Substitutions in a minibinder against an avian Sushi domain-containing protein

The starting design was a 77-residue minibinder that laid its first helix along a largely helical surface of a Sushi domain-containing protein from Neognathae. All structures and binding effects described here were predicted, not measured.

Target sequence: MAKKDGRDSLNRLIWILKDSLSLLQPLQGKFCKHLPQCPQPIAPKNGGMVCITIDSTEYCKPMCNKGYDFSFLRRSRLYETCGNSTGFTWTTQLTGGQTLAVCEPSEKAVSGAESAYFPDNSSCLHTLAYSEPEQLDTFLGELAKQGIDTFNHDKEADCLICGY

Starting design: NNLSPEEQEEIAEIKELAEIHLRIAAKIIRAYREFRREKEAAGEGGNLSEEEKELARQIATVEELSAQNRDLLRALQ

The two are predicted to dock like this:
Amino acid sequence: MAKKDGRDSLNRLIWILKDSLSLLQPLQGKFCKHLPQCPQPIAPKNGGMVCITIDSTEYCKPMCNKGYDFSFLRRSRLYETCGNSTGFTWTTQLTGGQTLAVCEPSEKAVSGAESAYFPDNSSCLHTLAYSEPEQLDTFLGELAKQGIDTFNHDKEADCLICGY
Amino acid sequence: NNLSPEEQEEIAEIKELAEIHLRIAAKIIRAYREFRREKEAAGEGGNLSEEEKELARQIATVEELSAQNRDLLRALQ
Repeated sequence: MAKKDGRDSLNRLIWILKDSLSLLQPLQGKFCKHLPQCPQPIAPKNGGMVCITIDSTEYCKPMCNKGYDFSFLRRSRLYETCGNSTGFTWTTQLTGGQTLAVCEPSEKAVSGAESAYFPDNSSCLHTLAYSEPEQLDTFLGELAKQGIDTFNHDKEADCLICGY
Repeated sequence: NNLSPEEQEEIAEIKELAEIHLRIAAKIIRAYREFRREKEAAGEGGNLSEEEKELARQIATVEELSAQNRDLLRALQ
């Protein structure tokens, strides 16, 4: 009696907590500062994106959770860009889209750059809760290594956004 | 200890989810408070649009869920 009721209650509570976290994600993303001239970018479901703004250009790196991979090959395409140089449209692989990438179920994580996957025992939500600054620092360093001058980095616009 | 291994794992998952929820909620509430401070500093604090009223209701829900999650974590100690 009590053990069965307790077990059913535990499973239901797990479901409620997971559903409640999904409701929080749009609210967290709403407070992310994006360039107003750009369409608001949409993080992939079962993943997320790290966004950094430098010199009025926004750079967003799509990422997939463990157990997911990108639908399109992206190993040499770490991030998407929106700013004056792109006519204030995202350089997405998806035609006309604000969805910068798609994450689909996969046992292998091979379509993207190595840093485009959340760690094995983590997810976008876990990263958002515990290690957002580390993800932002990693992406900023990656932008610098690709030759982007980060002097005018707008740190207040830094954001990790989880898809829902 | 009276819990099965499966029950121990489920309780650990509940604790982790509740803690993640609290941390993300805190980020949201902090961001909303900064939004409110900026609006008040501009003299617009008492004049909310319909979208801003809906946002305020959503933040109240987030605060209520946070209180429930804190109570849950206390109960599971």

Binder residues I14, L17, I20, I24 and I28 followed a leucine-rich strip running from target L10 to L27, and the middle of the helix also met target H126 to E132. The binder's second helix added contacts through L55, Q58, V62 and L72. Below, target residues are always marked as such, and the parent is the best design at the time of each step.

In step 1, E10H+I14L loosened the predicted hold on the target relative to the parent. E10 had formed a salt bridge with target R7 and rested on target L10 and I14, whereas histidine only grazed target N11 and I14. Leucine at 14 lost target L10. Either loss could have been responsible, and neither substitution was kept.

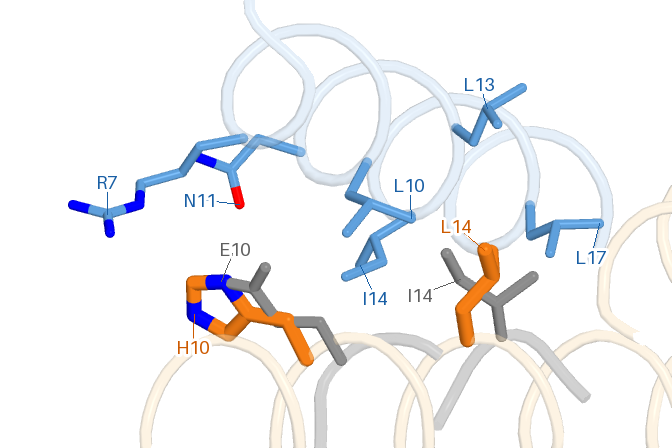
E10H+I14L, with old side chains in gray, new ones in orange, and target residues including R7, L10 and I14 in blue. The close-ups each come from a single predicted structure, whose polar contacts are dashed; only those that persist from model to model count as bonds in the text.

R33E+A56G, in step 2, did not move predicted binding. Neither position had a lasting contact with the target before or after, which probably explained the tolerance. The parent stood.

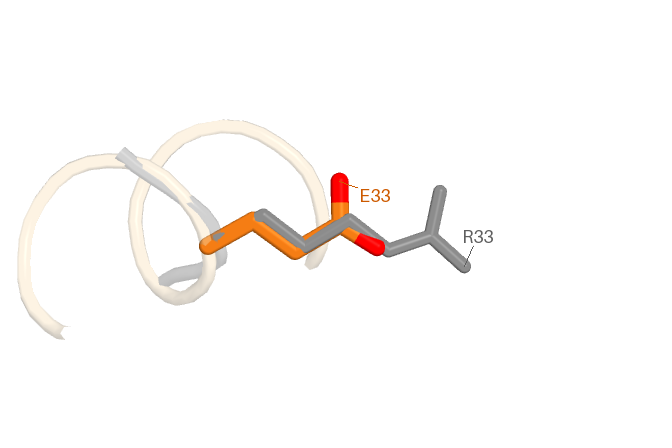
R33E, with no target residue near enough to be drawn.

Step 3 evaluated I24M+Y32E, which was predicted to bind more weakly than the parent. Methionine kept target L24 and L128 but exchanged target A129 for target Q25 and L125. Glutamate at 32 still met target F31, although a carboxylate is generally a poorer partner for a phenyl ring than tyrosine is. The effects were not separated, and both substitutions were dropped.

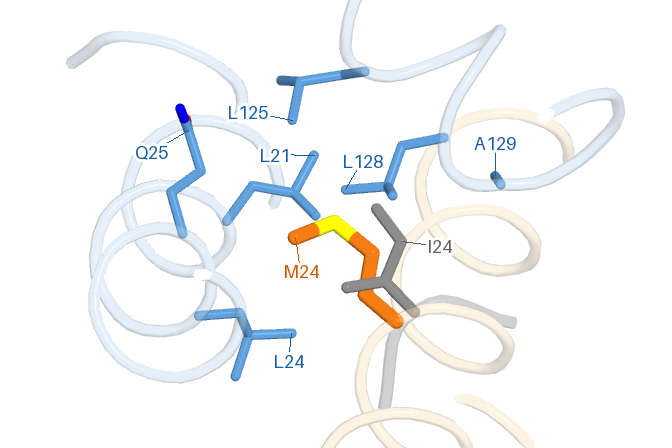
I24M among target L24, Q25, L125, L128 and A129.

In step 4, I20L+K53R looked like an improvement in the predictions. I20 had touched target L21, H126, A129 and Y130, while leucine retained only target L21, and residue 53 stayed off the interface. Elsewhere, E38 gained a salt bridge with target K33, F35 reached target F31 and L55 reached target K30, suggesting that the binder had settled differently. This variant became the parent.

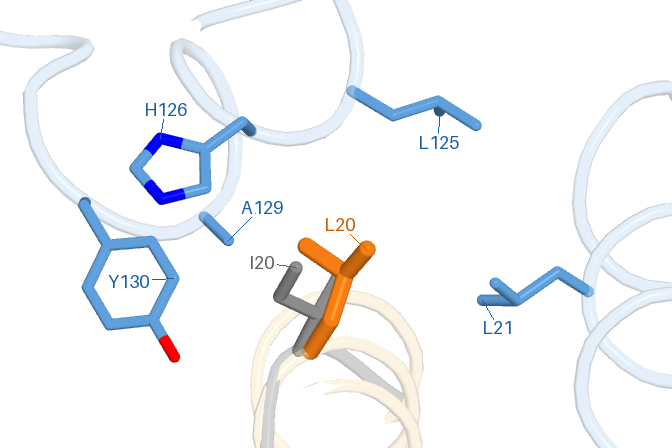
I20L beside target L21, H126, A129 and Y130.

E19R, in step 5, was a large loss for computed binding and was discarded. Both side chains merely brushed target Y130, so local contacts did not explain the result. The distant contacts of E38 with target K33 and L55 with target K30 disappeared, possibly reflecting a change in how this parent sat.

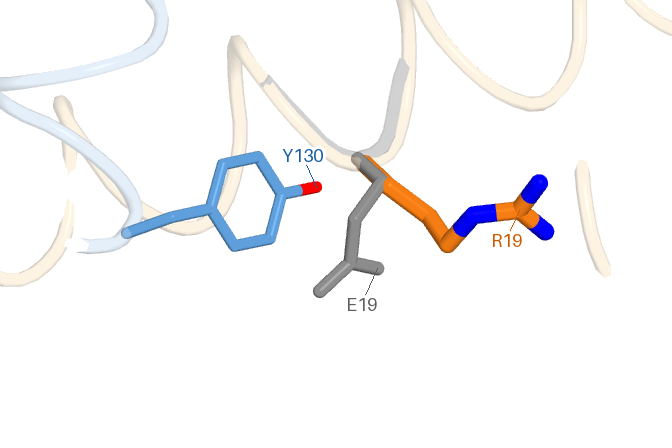
E19R next to target Y130.

With R23Y in step 6, the modelled hold was far looser than the parent's, and the variant was set aside. Tyrosine lay against target A129 and Y130 just as arginine had. A rigid ring may have suited this site poorly, but the contacts showed no clear cause.

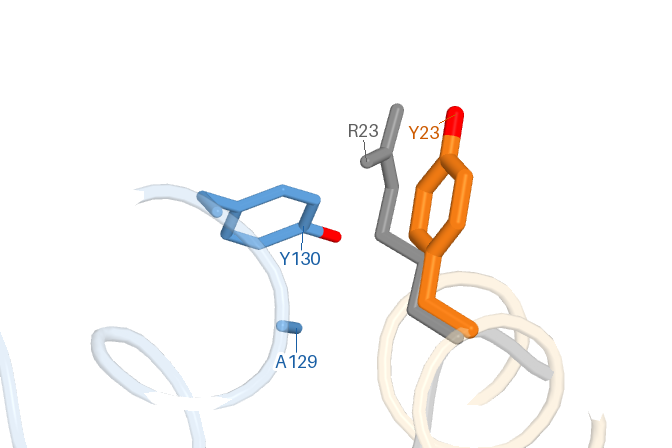
R23Y against target A129 and Y130.

In step 7, R23L+I24V left predicted binding unchanged and was not adopted. Leucine preserved the contacts with target A129 and Y130, and valine those with target L24, L125 and L128. In this pairing, position 23 did not appear to need a positive charge.

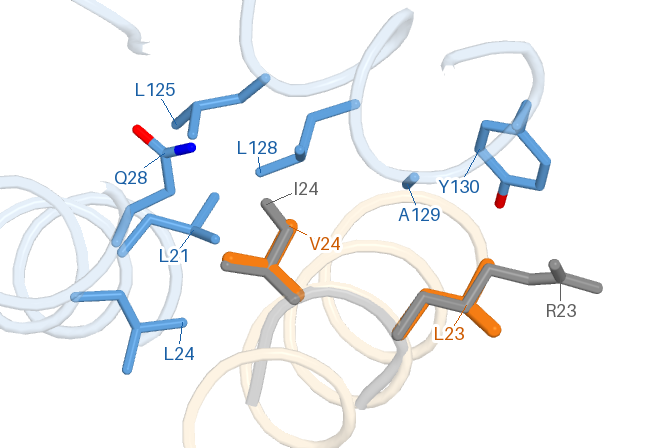
R23L+I24V with target L24, L125, L128, A129 and Y130.

Step 8 tested L17Q+I28L, giving a binder expected to bind more weakly than the parent. L17 had nestled against target I14, L17 and K18, but glutamine scarcely reached target L17, and E10 and E13 also lost nonpolar contacts. Leucine at 28 kept target L27 and traded target L24 and Q28 for target F31. A polar amide on the hydrophobic strip was a plausible cause, though it was not isolated. The parent was retained.

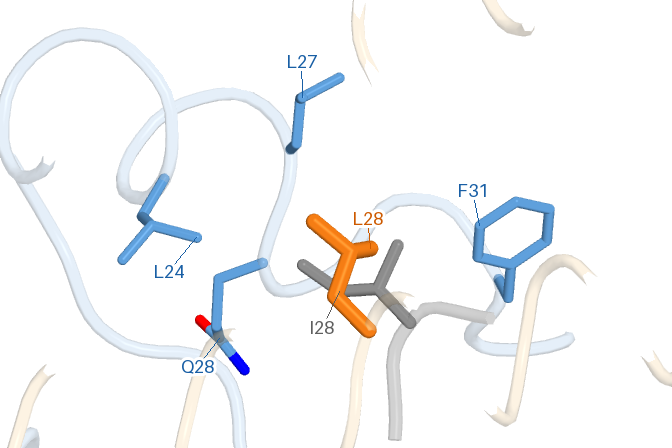
I28L near target L24, L27, Q28 and F31.

L55Q, in step 9, appeared to be an advance in computed binding and was carried forward. On the second helix, glutamine contacted target K30 and F31, as leucine had. An amide might sit comfortably beside a lysine, but the unchanged contacts did not account for the gain.

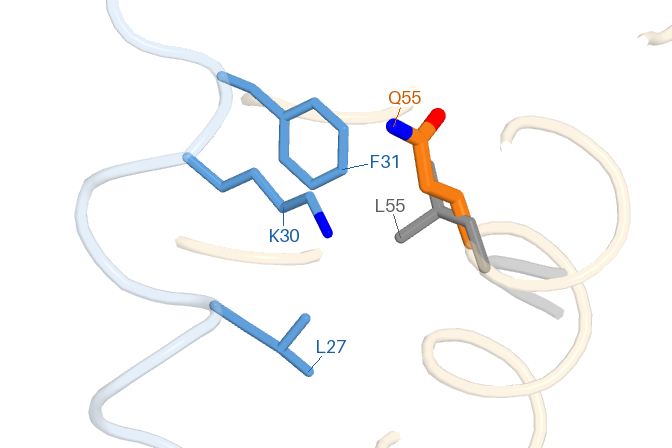
L55Q beside target L27, K30 and F31.

In step 10, E10L+H21F was a predicted gain for binding and gave the next parent. Leucine gave up the salt bridge with target R7, kept target L10 and I14, and added target N11. Phenylalanine lost histidine's hydrogen bond to target S20 while staying against target S20, L21 and L24. Nearby, A25 reached target L24, and hydrogen bonds formed from E16 to target H126 and from K27 to the backbone of target L128. Covering the leucine-rich strip with nonpolar side chains probably outweighed the lost polar bonds, although neither substitution could be credited alone.

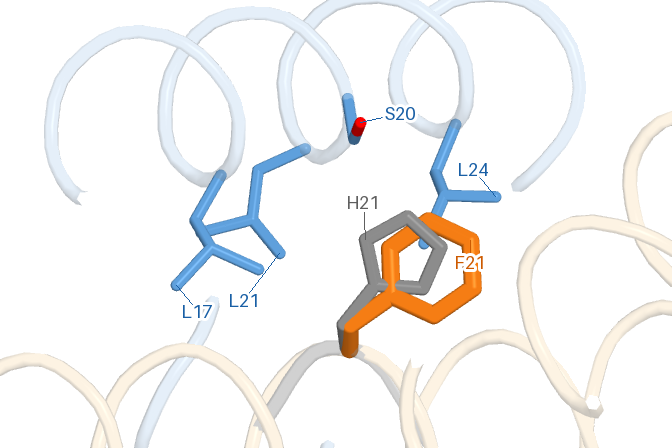
H21F among target L17, S20, L21 and L24.

After the reversion Q55L in step 11, the modelled hold was neither firmer nor looser than the parent's. Both residues met target K30 and F31. Glutamine stayed, but its earlier advantage was not evident in this background.

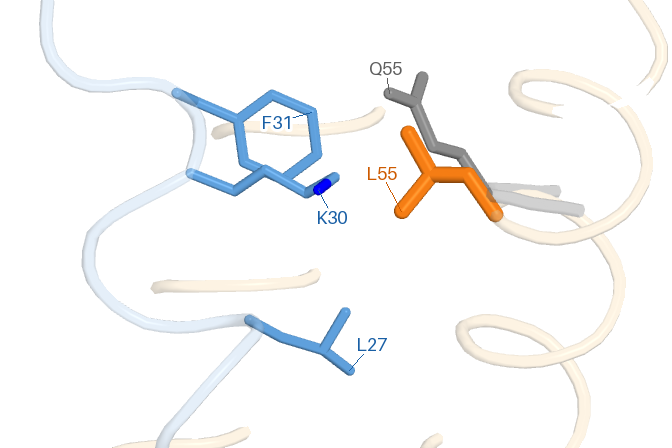
Q55L beside target L27, K30 and F31.

R53K+Q55L, in step 12, had no clear effect on predicted binding and was not kept. Residue 53 remained positively charged and out of steady contact, and residue 55 kept target K30 and F31, so the parent seemed to depend little on either choice.

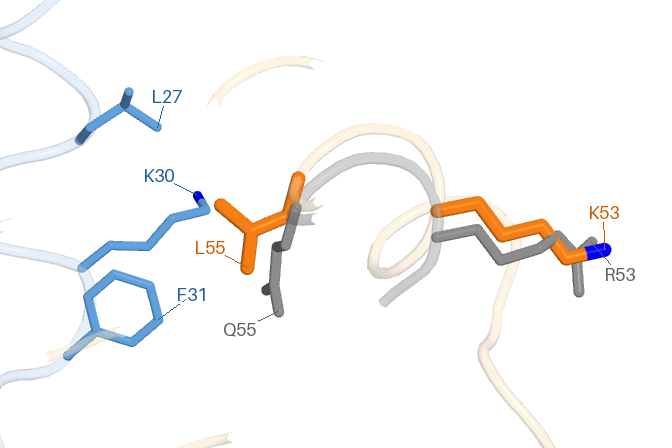
R53K+Q55L, shown with target L27, K30 and F31.

Step 13 evaluated E6F, which was computed to bind about as strongly as the parent. The ring still lay against target R7 but could not form glutamate's salt bridge, suggesting that this ion pair was dispensable or that the ring compensated. E6 remained.

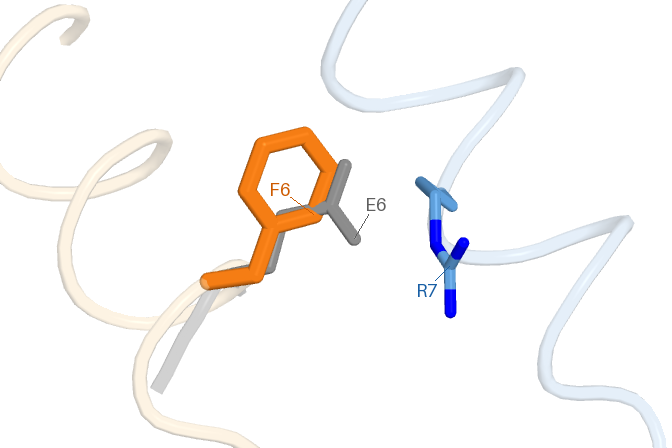
E6F next to target R7.

In step 14, E7L+E16R looked neutral in the predictions, and the parent stood. Residue 7 moved from target L10 to target R7, while arginine at 16 lost the hydrogen bond to target H126 and found no stable partner. The salt bridge from E13 to target K18 also went, so these polar contacts seemed to contribute little on balance.

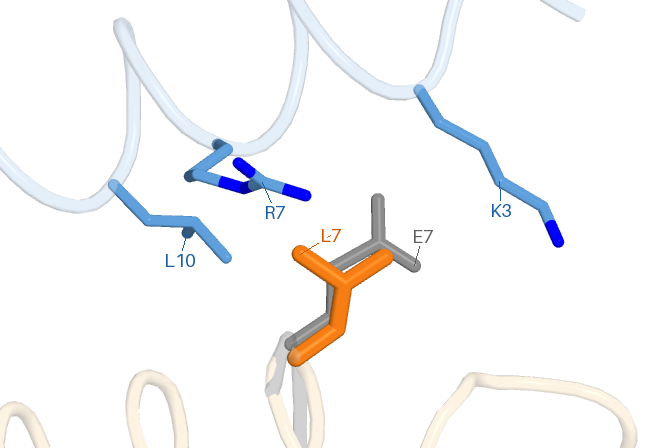
E7L near target K3, R7 and L10.

E19R+F35Y, in step 15, was of no consequence for modelled binding and was not adopted. Tyrosine preserved the aromatic contact with target F31, and residue 19 again only skimmed target Y130. The large penalty seen with E19R in step 5 did not recur. Either the newer parent or F35Y might have absorbed it, and the contacts did not show which.

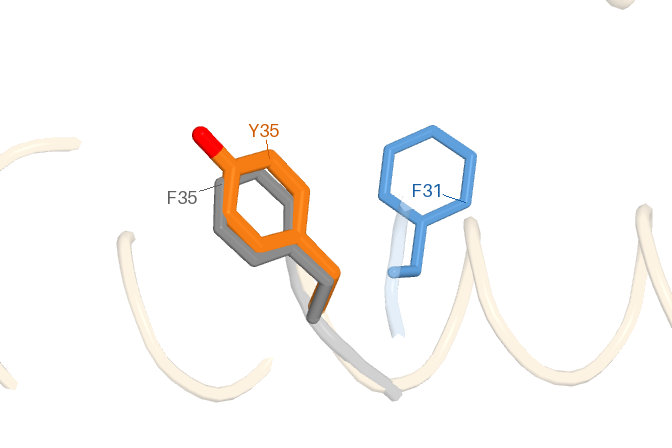
F35Y against target F31.

With E7I in step 16, the expected hold matched the parent's. Isoleucine kept target L10 and added target R7, but extra nonpolar contact near the start of the helix apparently offered little. E7 was retained.

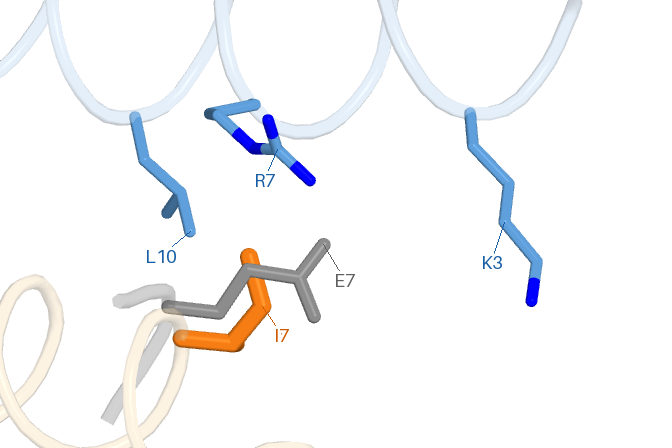
E7I near target K3, R7 and L10.

The reversion L20I, in step 17, did not shift predicted binding. Leucine had touched target L21 and H126, whereas isoleucine turned to target A129 and Y130. The two arrangements seemed equivalent here, leaving the source of the step 4 gain unresolved. L20 stayed.

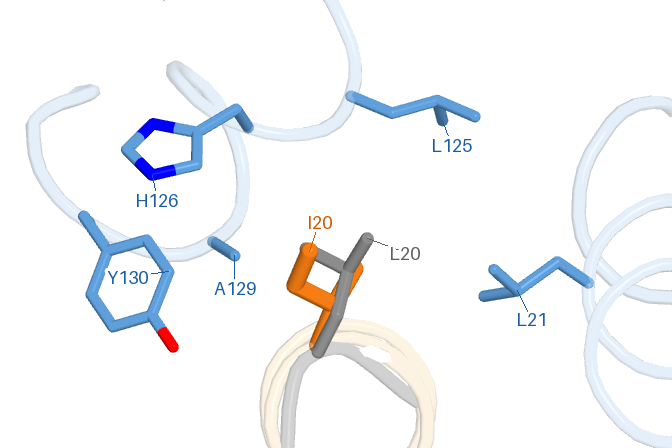
L20I beside target L21, H126, A129 and Y130.

Step 18 tested I24L, which was predicted to bind about as well as the parent and was not kept. Leucine held target L24, L125 and L128 and added target A129, while E16 lost target H126 and A25 lost target L24. These small changes may have offset one another.

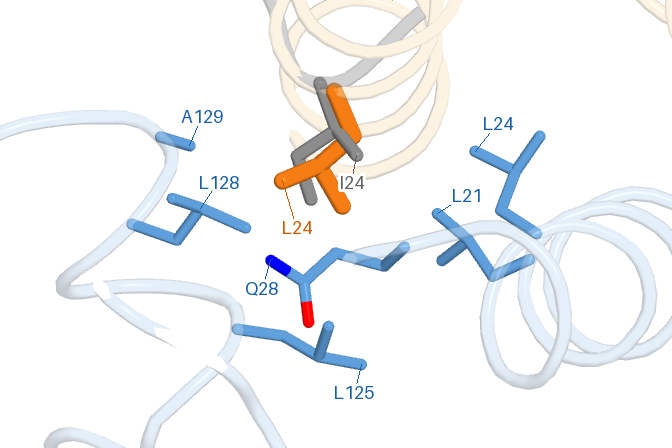
I24L among target L24, L125, L128 and A129.

The best design overall came from step 10 and carried E10L+I20L+H21F+K53R+L55Q. It was predicted to bind far better than the starting design, and its interface was modelled with confidence.

Final design: NNLSPEEQELIAEIKELAELFLRIAAKIIRAYREFRREKEAAGEGGNLSEEEREQARQIATVEELSAQNRDLLRALQ

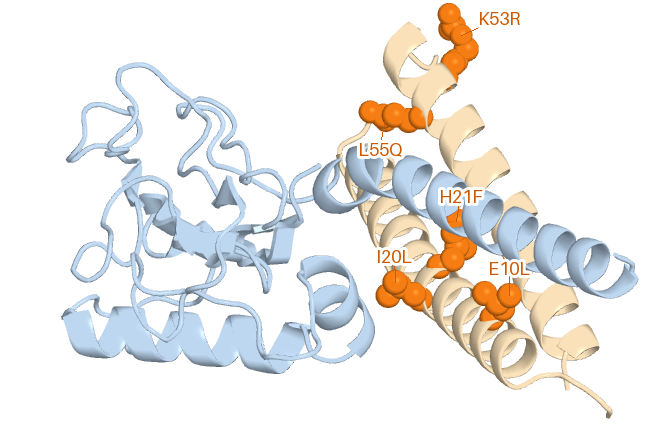
The final complex, with the target in pale blue, the binder in pale orange and the side chains that differ from the start as orange spheres.

Taken together, the predictions favored a continuous nonpolar face on the first helix, with L10, I14, L17, F21, I24 and I28 covering the target's leucine-rich strip. Leucine or isoleucine served at 20, and either of these or valine at 24. In the best design, aromatic residues at 32 and 35 met target F31, while K27 and E38 paired with target E132 and K33. Glutamine at 55 was at least as good as leucine, and positions 6, 7 and 16 tolerated change. The predictions argued against tyrosine at 23, where arginine or leucine was accepted, and against arginine at 19 in one of two settings. Less certainly, because each came with a second substitution, they also disfavored polar replacements against nonpolar target residues, namely histidine at 10, glutamine at 17 and glutamate at 32.